# Side-chain changes in an antibody Fv against cytochrome c556

The site on this gammaproteobacterial cytochrome c556 mixes opposite charges on a largely helical surface. A binder must accommodate both arginines and carboxylates, which are costly to strip of water, while fitting against the small residues between them. All structures and binding outcomes here are computed, and none comes from an experiment.

Target: MNKSVLALALLVATPVLANEEVERTIDYRQSVYTVVGKQMGTLAGMARGRIDYNQPAAQLAADTIAQLALVAPHTFSDESVGVDGTDALVAYQTDRADFDTVMEEFQATSATLALALDDADEFPRREFGAMAQTCKGCHDQFKAD

Starting Fv: VH: EVQLEQSGAELMKPGASVKISCKATGYTFTDYEMEWIKQRPGHSLEWIGEIDPDDGYTYYNEKVKGKVTFTADASSNTAYMQLSSLTSEDSAVYYCARGGGYLEYWGQGTTLTVSS VL: DIELTQSPATLSVTPGDSVSLSCRASQSLFRHVHWYQQKSHESPRLLIKYAKLLLSGIPSRFSGSGSGTDFTLSINSVETEDFGVYFCQQGLQGPMTFGGGTKLDIK

Predicted complex (target, then binder):
Amino acid sequence: MNKSVLALALLVATPVLANEEVERTIDYRQSVYTVVGKQMGTLAGMARGRIDYNQPAAQLAADTIAQLALVAPHTFSDESVGVDGTDALVAYQTDRADFDTVMEEFQATSATLALALDDADEFPRREFGAMAQTCKGCHDQFKAD
Amino acid sequence: EVQLEQSGAELMKPGASVKISCKATGYTFTDYEMEWIKQRPGHSLEWIGEIDPDDGYTYYNEKVKGKVTFTADASSNTAYMQLSSLTSEDSAVYYCARGGGYLEYWGQGTTLTVSS
Amino acid sequence: DIELTQSPATLSVTPGDSVSLSCRASQSLFRHVHWYQQKSHESPRLLIKYAKLLLSGIPSRFSGSGSGTDFTLSINSVETEDFGVYFCQQGLQGPMTFGGGTKLDIK
């Protein structure tokens, strides 16, 4: 094995590792959103009466959203913004403090919904509505024009 | 350009029913809730309720329970509000507005006058 | 229901004055307060969303601030076109509610 083959492998591995890390971060972010979206759909179905209220199922959905709301801010980095073809988060790079504040709103309302579901006989529509609005608020503030 | 065009003014007698329309253009009608707002002369704005044109789900202010019915026709991009058993308390300007937590696009308003 | 209390009810000013309009919520809304202008015989016009974000086409003399329960709409150097009624609104928790309004009158 000669030095040219080894040097080429190192150069190729370095650029691939950097791109691979960005791609994994984008995949992670998209996976978090997919799971949250599924849980939101289940809860919206109960809120609208399209499916019967099932407290254990609502609790699982809300608890899942609340945990992923804690994870979601960590799926963003300067290197991964704008790479996946989304126009979301143009403002992320310019106003990280406001982005963090809006994510904290989502975390607070999702936690409140999860708590409101504890032993709830009826679907907590007001708490679900508030969580949904903070999710929309993030999109409205940090989605590209 | 997003536009909401409401039906014209209505003069009605007590006890009658009326149906107000709101035709939407310039966006995908089924992507947004339609909100209905009442404004009596000299009063603030009062939310009546909303309809989701995608699935027909309705949510009414408890203050108007039994008074109001919302419908939507996706084939004509038109939302409707029906008021029943009219009284003088129903005299107001009624607005439709595109929903989403805040109200960026409003209809021009429909004036309803209920008098004997 | 979330109550929104606006003050003052009426504010009389001369063009060129700067003013602040208050909206107080009965419980925390985070930044989920929106401001509207309504001129006589017109539909309300959205000026500011999420407490501080100006809509496209709204003059920069308008600004918004606040979070939690206390919110302010400010107009720096009022112009004659600014007279009318201003409403705050929340859509965070159903039912959607509006403040009672502040009438901005020419002195």
């Amino acid at each position: 094995m000669n030095k040219s083959v080894l040097a080429l492998a190192l150069l190729v591995a370095t650029p691939v590792l950097a791109n691979e890390e960005v791609e994994r971060t984008i995949d992670y972010r998209q996976s978090v959103y997919t799971v949250v979206g599924k849980q939101m759909g289940t809860l919206a179905g109960m809120a609208r009466g399209r499916i019967d209220y099932n407290q254990p199922a609502a609790q699982l959905a809300a608890d899942t959203i609340a945990q992923l709301a804690l994870v979601a801010p960590h799926t963003f980095s300067d290197e991964s913004v704008g790479v996946d073809g989304t126009d979301a988060l143009v403002a992320y790079q310019t106003d990280r403090a406001d982005f963090d504040t809006v994510m904290e709103e989502f975390q607070a309302t999702s936690a409140t919904l999860a708590l409101a579901l504890d032993d709830a006989d009826e679907f907590p529509r007001r708490e679900f509505g508030a969580m949904a609005q903070t999710c929309k608020g993030c999109h409205d503030q940090f989605k590209a024009d | 350009e997003v536009q909401l065009e409401q039906s014209g003014a209505e003069l009605m007698k007590p006890g009658a029913s009326v149906k107000i329309s709101c035709k939407a253009t310039g966006y995908t009608f089924t992507d947004y809730e339609m909100e209905w707002i009442k404004q009596r002369p000299g009063h603030s704005l009062e939310w009546i309720g909303e309809i989701d044109p995608d699935d027909g789900y309705t949510y009414y202010n408890e203050k108007v329970k039994g008074k109001v019915t919302f419908t939507a026709d996706a084939s004509s991009n038109t939302a409707y509000m029906q008021l029943s058993s009219l009284t003088s308390e129903d005299s107001a300007v009624y607005y439709c507005a595109r929903g989403g937590g805040y109200l960026e696009y409003w209809g021009q308003g429909t004036t309803l006058t209920v008098s004997s | 229901d979330i109550e929104l209390t606006q003050s003052p009810a009426t504010l009389s000013v001369t063009p060129g004055d700067s003013v602040s309009l208050s909206c107080r919520a009965s419980q925390s809304l985070f930044r989920h307060v929106h401001w509207y202008q309504q001129k006589s015989h017109e539909s309300p016009r959205l000026l500011i969303k999420y407490a501080k974000l100006l809509l496209s086409g709204i003059p920069s003399r308008f600004s918004g601030s606040g979070s939690g329960t206390d919110f302010t709409l400010s107009i720096n150097s009022v112009e004659t076109e600014d007279f009318g009624v201003y409403f705050c609104q929340q859509g965070l928790q159903g039912p959607m509610t509006f403040g009672g309004g502040t009438k901005l009158d020419i002195k």

The prefixes H: and L: mark the binder's heavy and light chains, and target residues have no prefix. Numbering is sequential along each chain.

## H:Y102D and L:Y50V

When H:Y102D and L:Y50V enter the starting design, predicted binding declines sharply. Both tyrosines originally touch D140, and L:Y50 also hydrogen-bonds to it and covers G137 and Q141. The candidate cannot be placed reliably; lost ring contacts and a carboxylate near D140 are plausible causes.

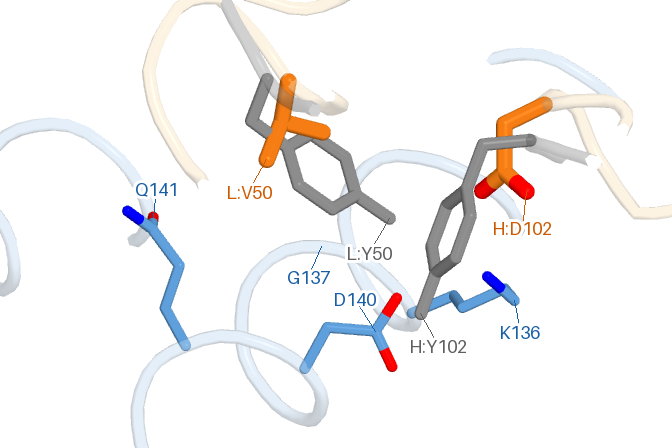
L:Y50V and H:Y102D near D140 and Q141, with old side chains gray, new ones orange and target residues blue. In every panel, a dashed line is a polar contact in that particular model; a bond that most other predictions lack is treated as absent in the text.

## L:L92I and L:Q93E

Set against the starting design, the L:L92I and L:Q93E candidate is indistinguishable in predicted binding and is not kept. L:I92 reaches Q133 as well as A130. L:E93 gains a salt bridge to R126 while L:D1 loses one, which may amount to an even trade.

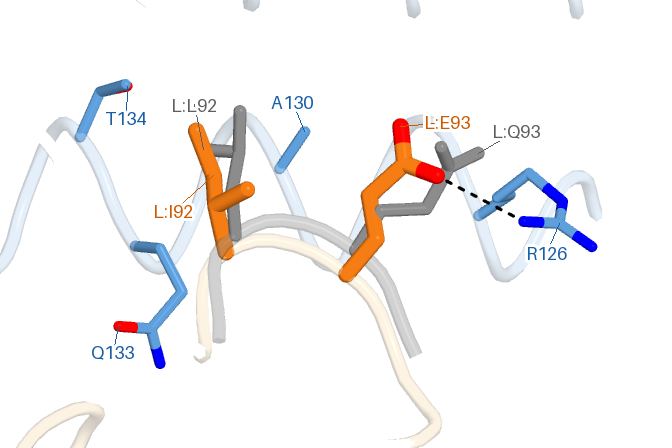
L:L92I and L:Q93E beside R126, A130 and Q133.

## L:G91P and L:L92F

Modelled binding after L:G91P and L:L92F is on par with the starting design, which stays. Proline, like glycine, only grazes Q133. L:F92 extends beyond A130 to T109 and Q133 and forms a backbone hydrogen bond with A130, yet these additions bring no evident net benefit.

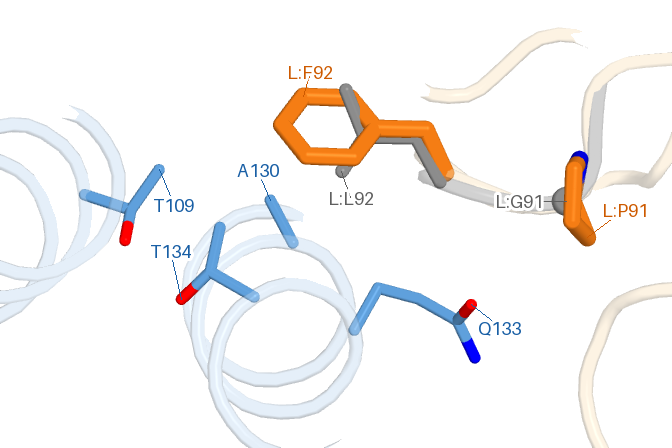
L:G91P and L:L92F near T109, A130 and Q133.

## L:H32Q and L:P95R

With L:H32Q and L:P95R, the binder is predicted to grip far less well, and its position is uncertain. L:H32 originally hydrogen-bonds to E105 and lies against Q133 and T134. L:P95 has no consistent target contact but may shape its loop, so either change could be responsible.

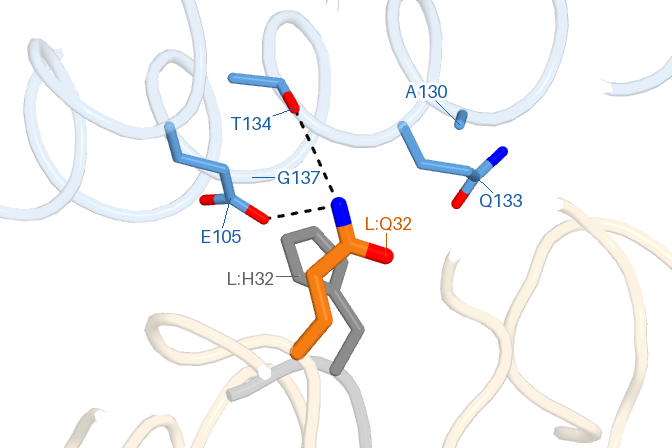
L:H32Q with E105, Q133 and T134.

## L:Y50K and L:K52N

If the binder acquires L:Y50K and L:K52N, the complex is expected to be much less stable. No dependable structure emerges. The changes remove the ring over G137, D140 and Q141 and the charge paired with D98; a lysine near D140 apparently does not compensate.

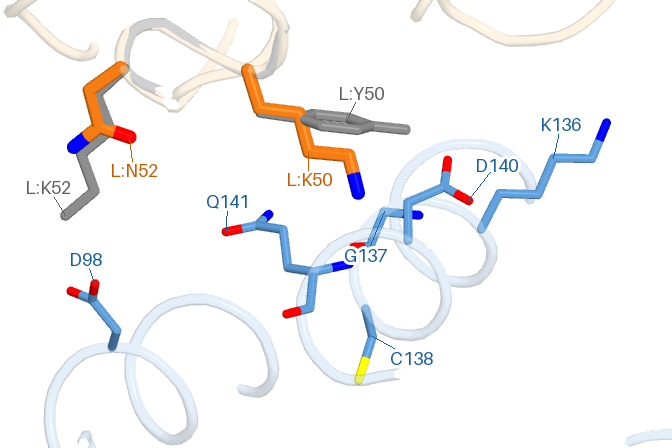
L:Y50K and L:K52N laid onto the earlier pose, near D98, D140 and Q141.

## L:F30R and L:Y50K

When L:F30R and L:Y50K are introduced, computed binding falls steeply, leaving no trustworthy arrangement. The original L:F30 rests on E105 and T109. Both new cations replace rings beside target carboxylates, suggesting that opposite charge alone cannot substitute for fit.

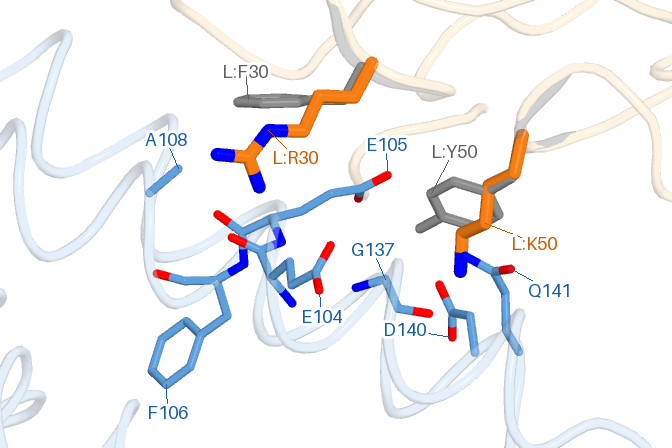
L:F30R and L:Y50K superimposed on the earlier pose, near E105 and D140.

## H:Y57F and L:Y50E

Compared with the starting design, the H:Y57F and L:Y50E candidate is far inferior in predicted binding. H:Y57 lies along R48 and hydrogen-bonds to R125. Phenylalanine lacks its hydroxyl, and L:E50 may repel D140, but without a reliable structure both explanations are tentative.

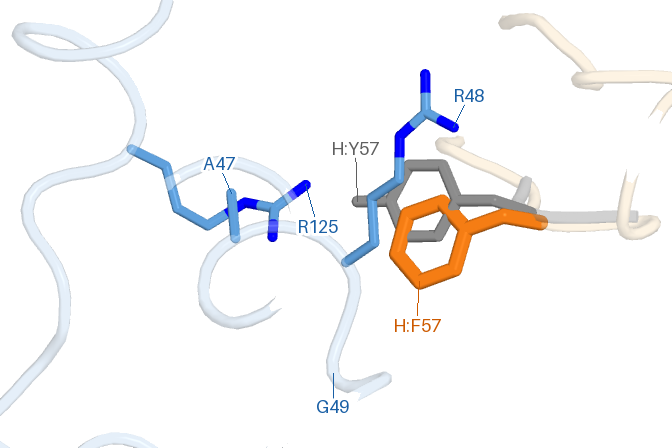
H:Y57F laid onto the earlier pose, beside R48 and R125.

## L:H32Y and L:L92F

Predicted binding after L:H32Y and L:L92F is better than that of the starting design, and both changes are carried forward. L:Y32 keeps the E105 hydrogen bond and T134 contact, trading Q133 for packing against E105. L:F92 adds T109 and a backbone hydrogen bond with A130. Nearby, L:R31 gains contacts with V102, E105 and Q141, while L:F30 leaves T109. A closer fit around E105 may explain the gain.

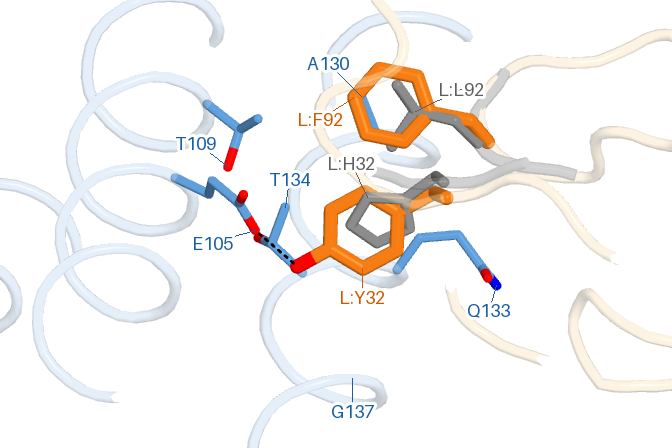
L:H32Y and L:L92F among E105, T109, A130 and T134.

## L:R31K and L:Y32H

With L:R31K and L:Y32H, the modelled grip is weaker than in the best design so far. Lysine keeps the D98 salt bridge, but exchanges the E105 bridge for a backbone hydrogen bond and loses V102 and Q141. Histidine still hydrogen-bonds to E105 without packing against it. The larger pair seems to enclose this glutamate better.

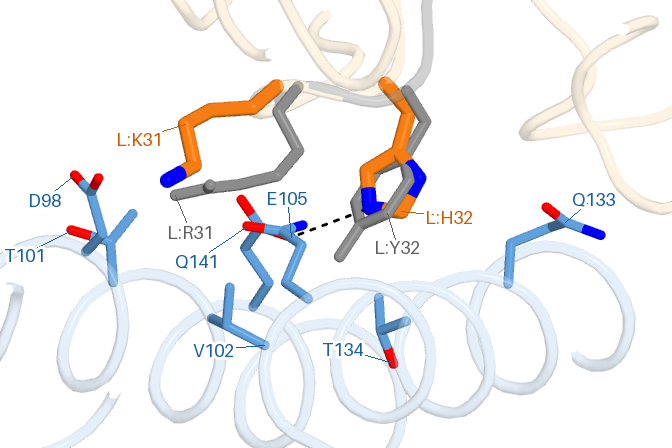
L:R31K and L:Y32H near D98, V102, E105 and Q141.

## L:F30Y and L:Q93G

If the binder takes on L:F30Y and L:Q93G, the complex is expected to be about as stable as before, and the pair is set aside. L:Y30 spreads from E105 to A108 and T109, whereas glycine nearly relinquishes R126. These effects may cancel, or each may be small.

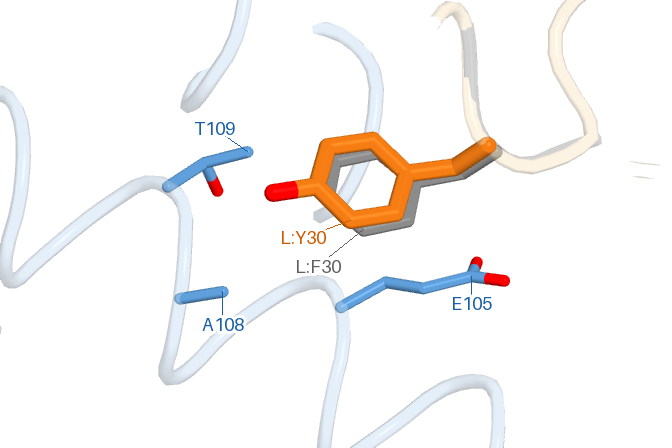
L:F30Y beside E105, A108 and T109.

## H:Y102I and L:Y50I

When H:Y102I and L:Y50I enter the best design so far, predicted binding drops greatly. Both hydrogen bonds to D140 disappear: H:I102 meets K136 instead, and L:I50 retains only G137. L:R31 also loses its bond to Q141. Purely hydrocarbon side chains appear poorly suited to this polar patch.

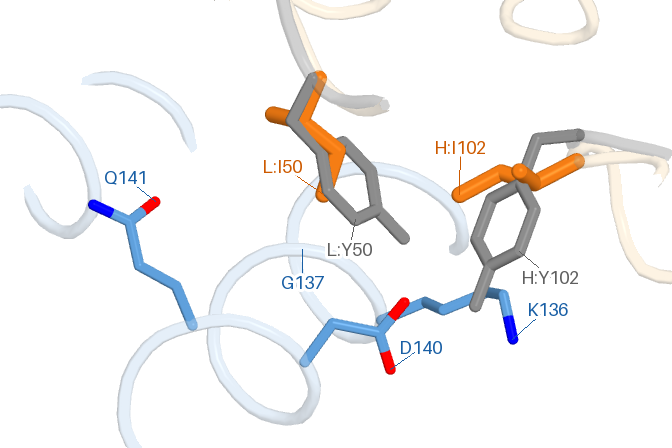
L:Y50I and H:Y102I with K136, G137 and D140.

## L:L53I and L:Q93G

Set against the best design so far, the L:L53I and L:Q93G candidate shows similar computed binding and is not adopted. Isoleucine preserves the Q141 contact. Glycine largely releases R126 while L:F92 picks up Q133, suggesting that the glutamine is dispensable.

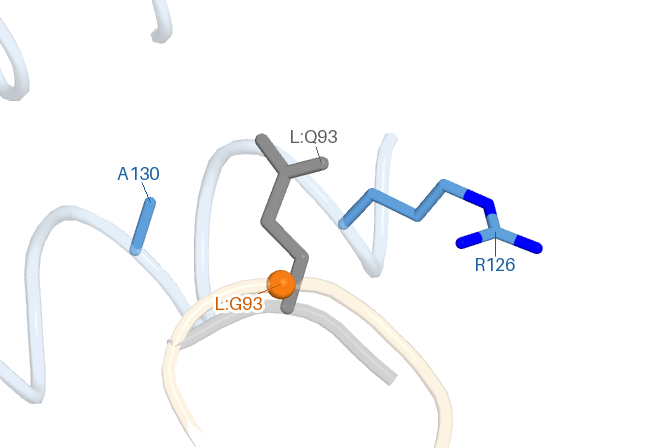
L:Q93G near R126 and A130.

## H:D52G and L:Q93G

Modelled binding after H:D52G and L:Q93G surpasses the best design so far, and both are retained. The H:D52 salt bridge to R48 is lost, but H:D54 forms one, and H:Y59 settles against R125. L:G93 only skims R126, G129 and A130, while L:F92 shifts from T109 to Q133. The glycines may let neighboring residues reposition. Earlier pairs containing L:Q93G are neutral, which points toward H:D52G, although no candidate isolates it.

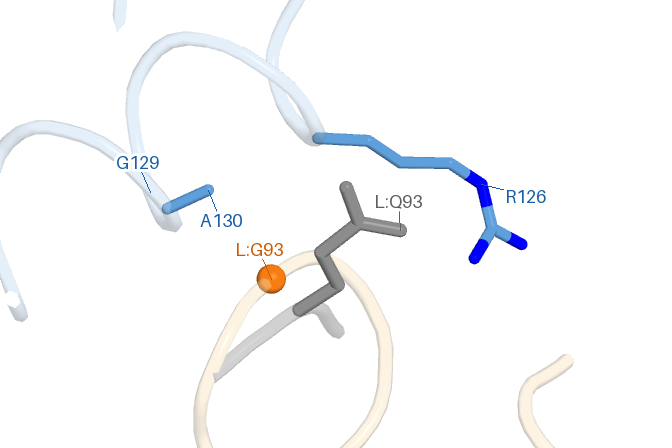
L:Q93G beside R126, G129 and A130.

## L:F30L and L:Y50I

With L:F30L and L:Y50I, the binder is predicted to hold the target less well. L:L30 keeps E105 but loses A108, and L:I50 makes no lasting contact. L:R31 also stops packing against V102 and E105, so the rings may help seat their neighbors.

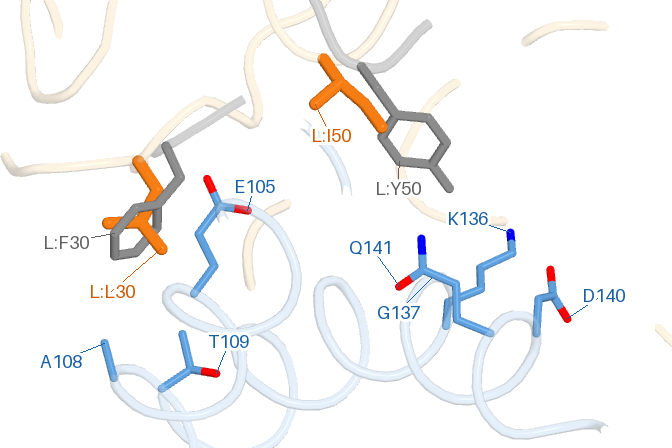
L:F30L and L:Y50I near E105, A108, G137 and D140.

## H:Y57I and H:Y59H

If the binder acquires H:Y57I and H:Y59H, the complex is expected to be less stable. H:I57 touches R48 and R50 but loses the R125 hydrogen bond, and H:D55 no longer packs against R50. H:H59 adds hydrogen bonds to R125 and the R48 backbone, so the contacts do not clearly explain the decline.

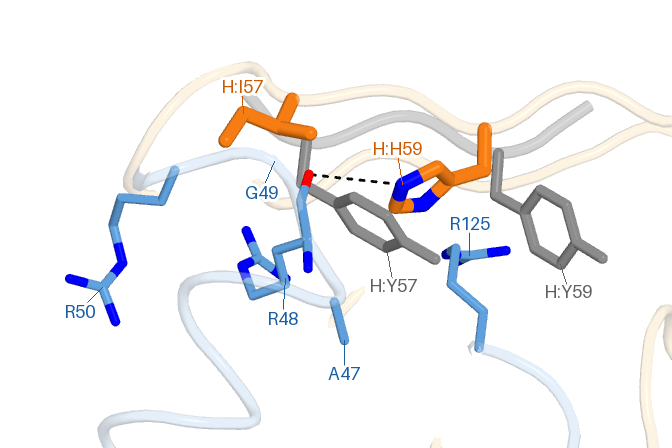
H:Y57I and H:Y59H with R48, R50 and R125.

## The design with H:D52G, L:H32Y, L:L92F and L:Q93G

The best design overall carries these four changes. Its predicted binding is far better than that of the starting Fv, and its interface is modelled with confidence.

Final Fv: VH: EVQLEQSGAELMKPGASVKISCKATGYTFTDYEMEWIKQRPGHSLEWIGEIGPDDGYTYYNEKVKGKVTFTADASSNTAYMQLSSLTSEDSAVYYCARGGGYLEYWGQGTTLTVSS VL: DIELTQSPATLSVTPGDSVSLSCRASQSLFRYVHWYQQKSHESPRLLIKYAKLLLSGIPSRFSGSGSGTDFTLSINSVETEDFGVYFCQQGFGGPMTFGGGTKLDIK

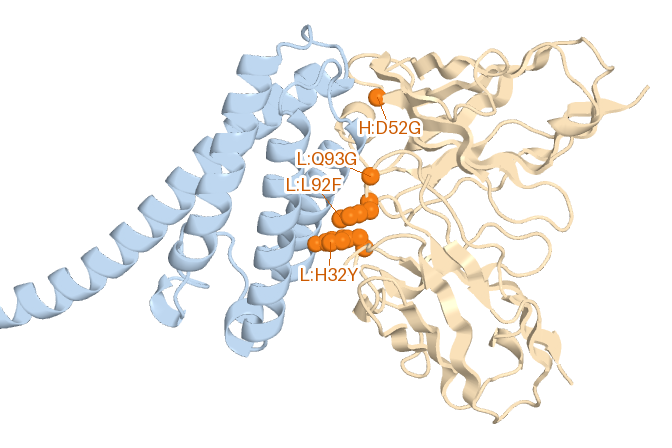
The whole final complex, with the target pale blue, the binder pale orange and changed side chains as orange spheres.

Around the target's R48, R50 and R125, the predictions favor carboxylates at H:33, H:54 and H:55 and tyrosines at H:57 and H:59. Around D98 and E105, they favor L:R31 and L:K52 for charge pairing, an aromatic ring at L:30, and L:Y32 for both packing and hydrogen bonding. L:F92 covers A130 and Q133, L:D1 pairs with R126, and glycines at H:52 and L:93 work well together.

At D140, the predictions favor tyrosines at L:50 and H:102. Every candidate replacing L:Y50 fares worse, although each carries a second change. The predictions argue against exchanging the interface tyrosines for charged or aliphatic residues, and against assuming that an added contact improves computed binding.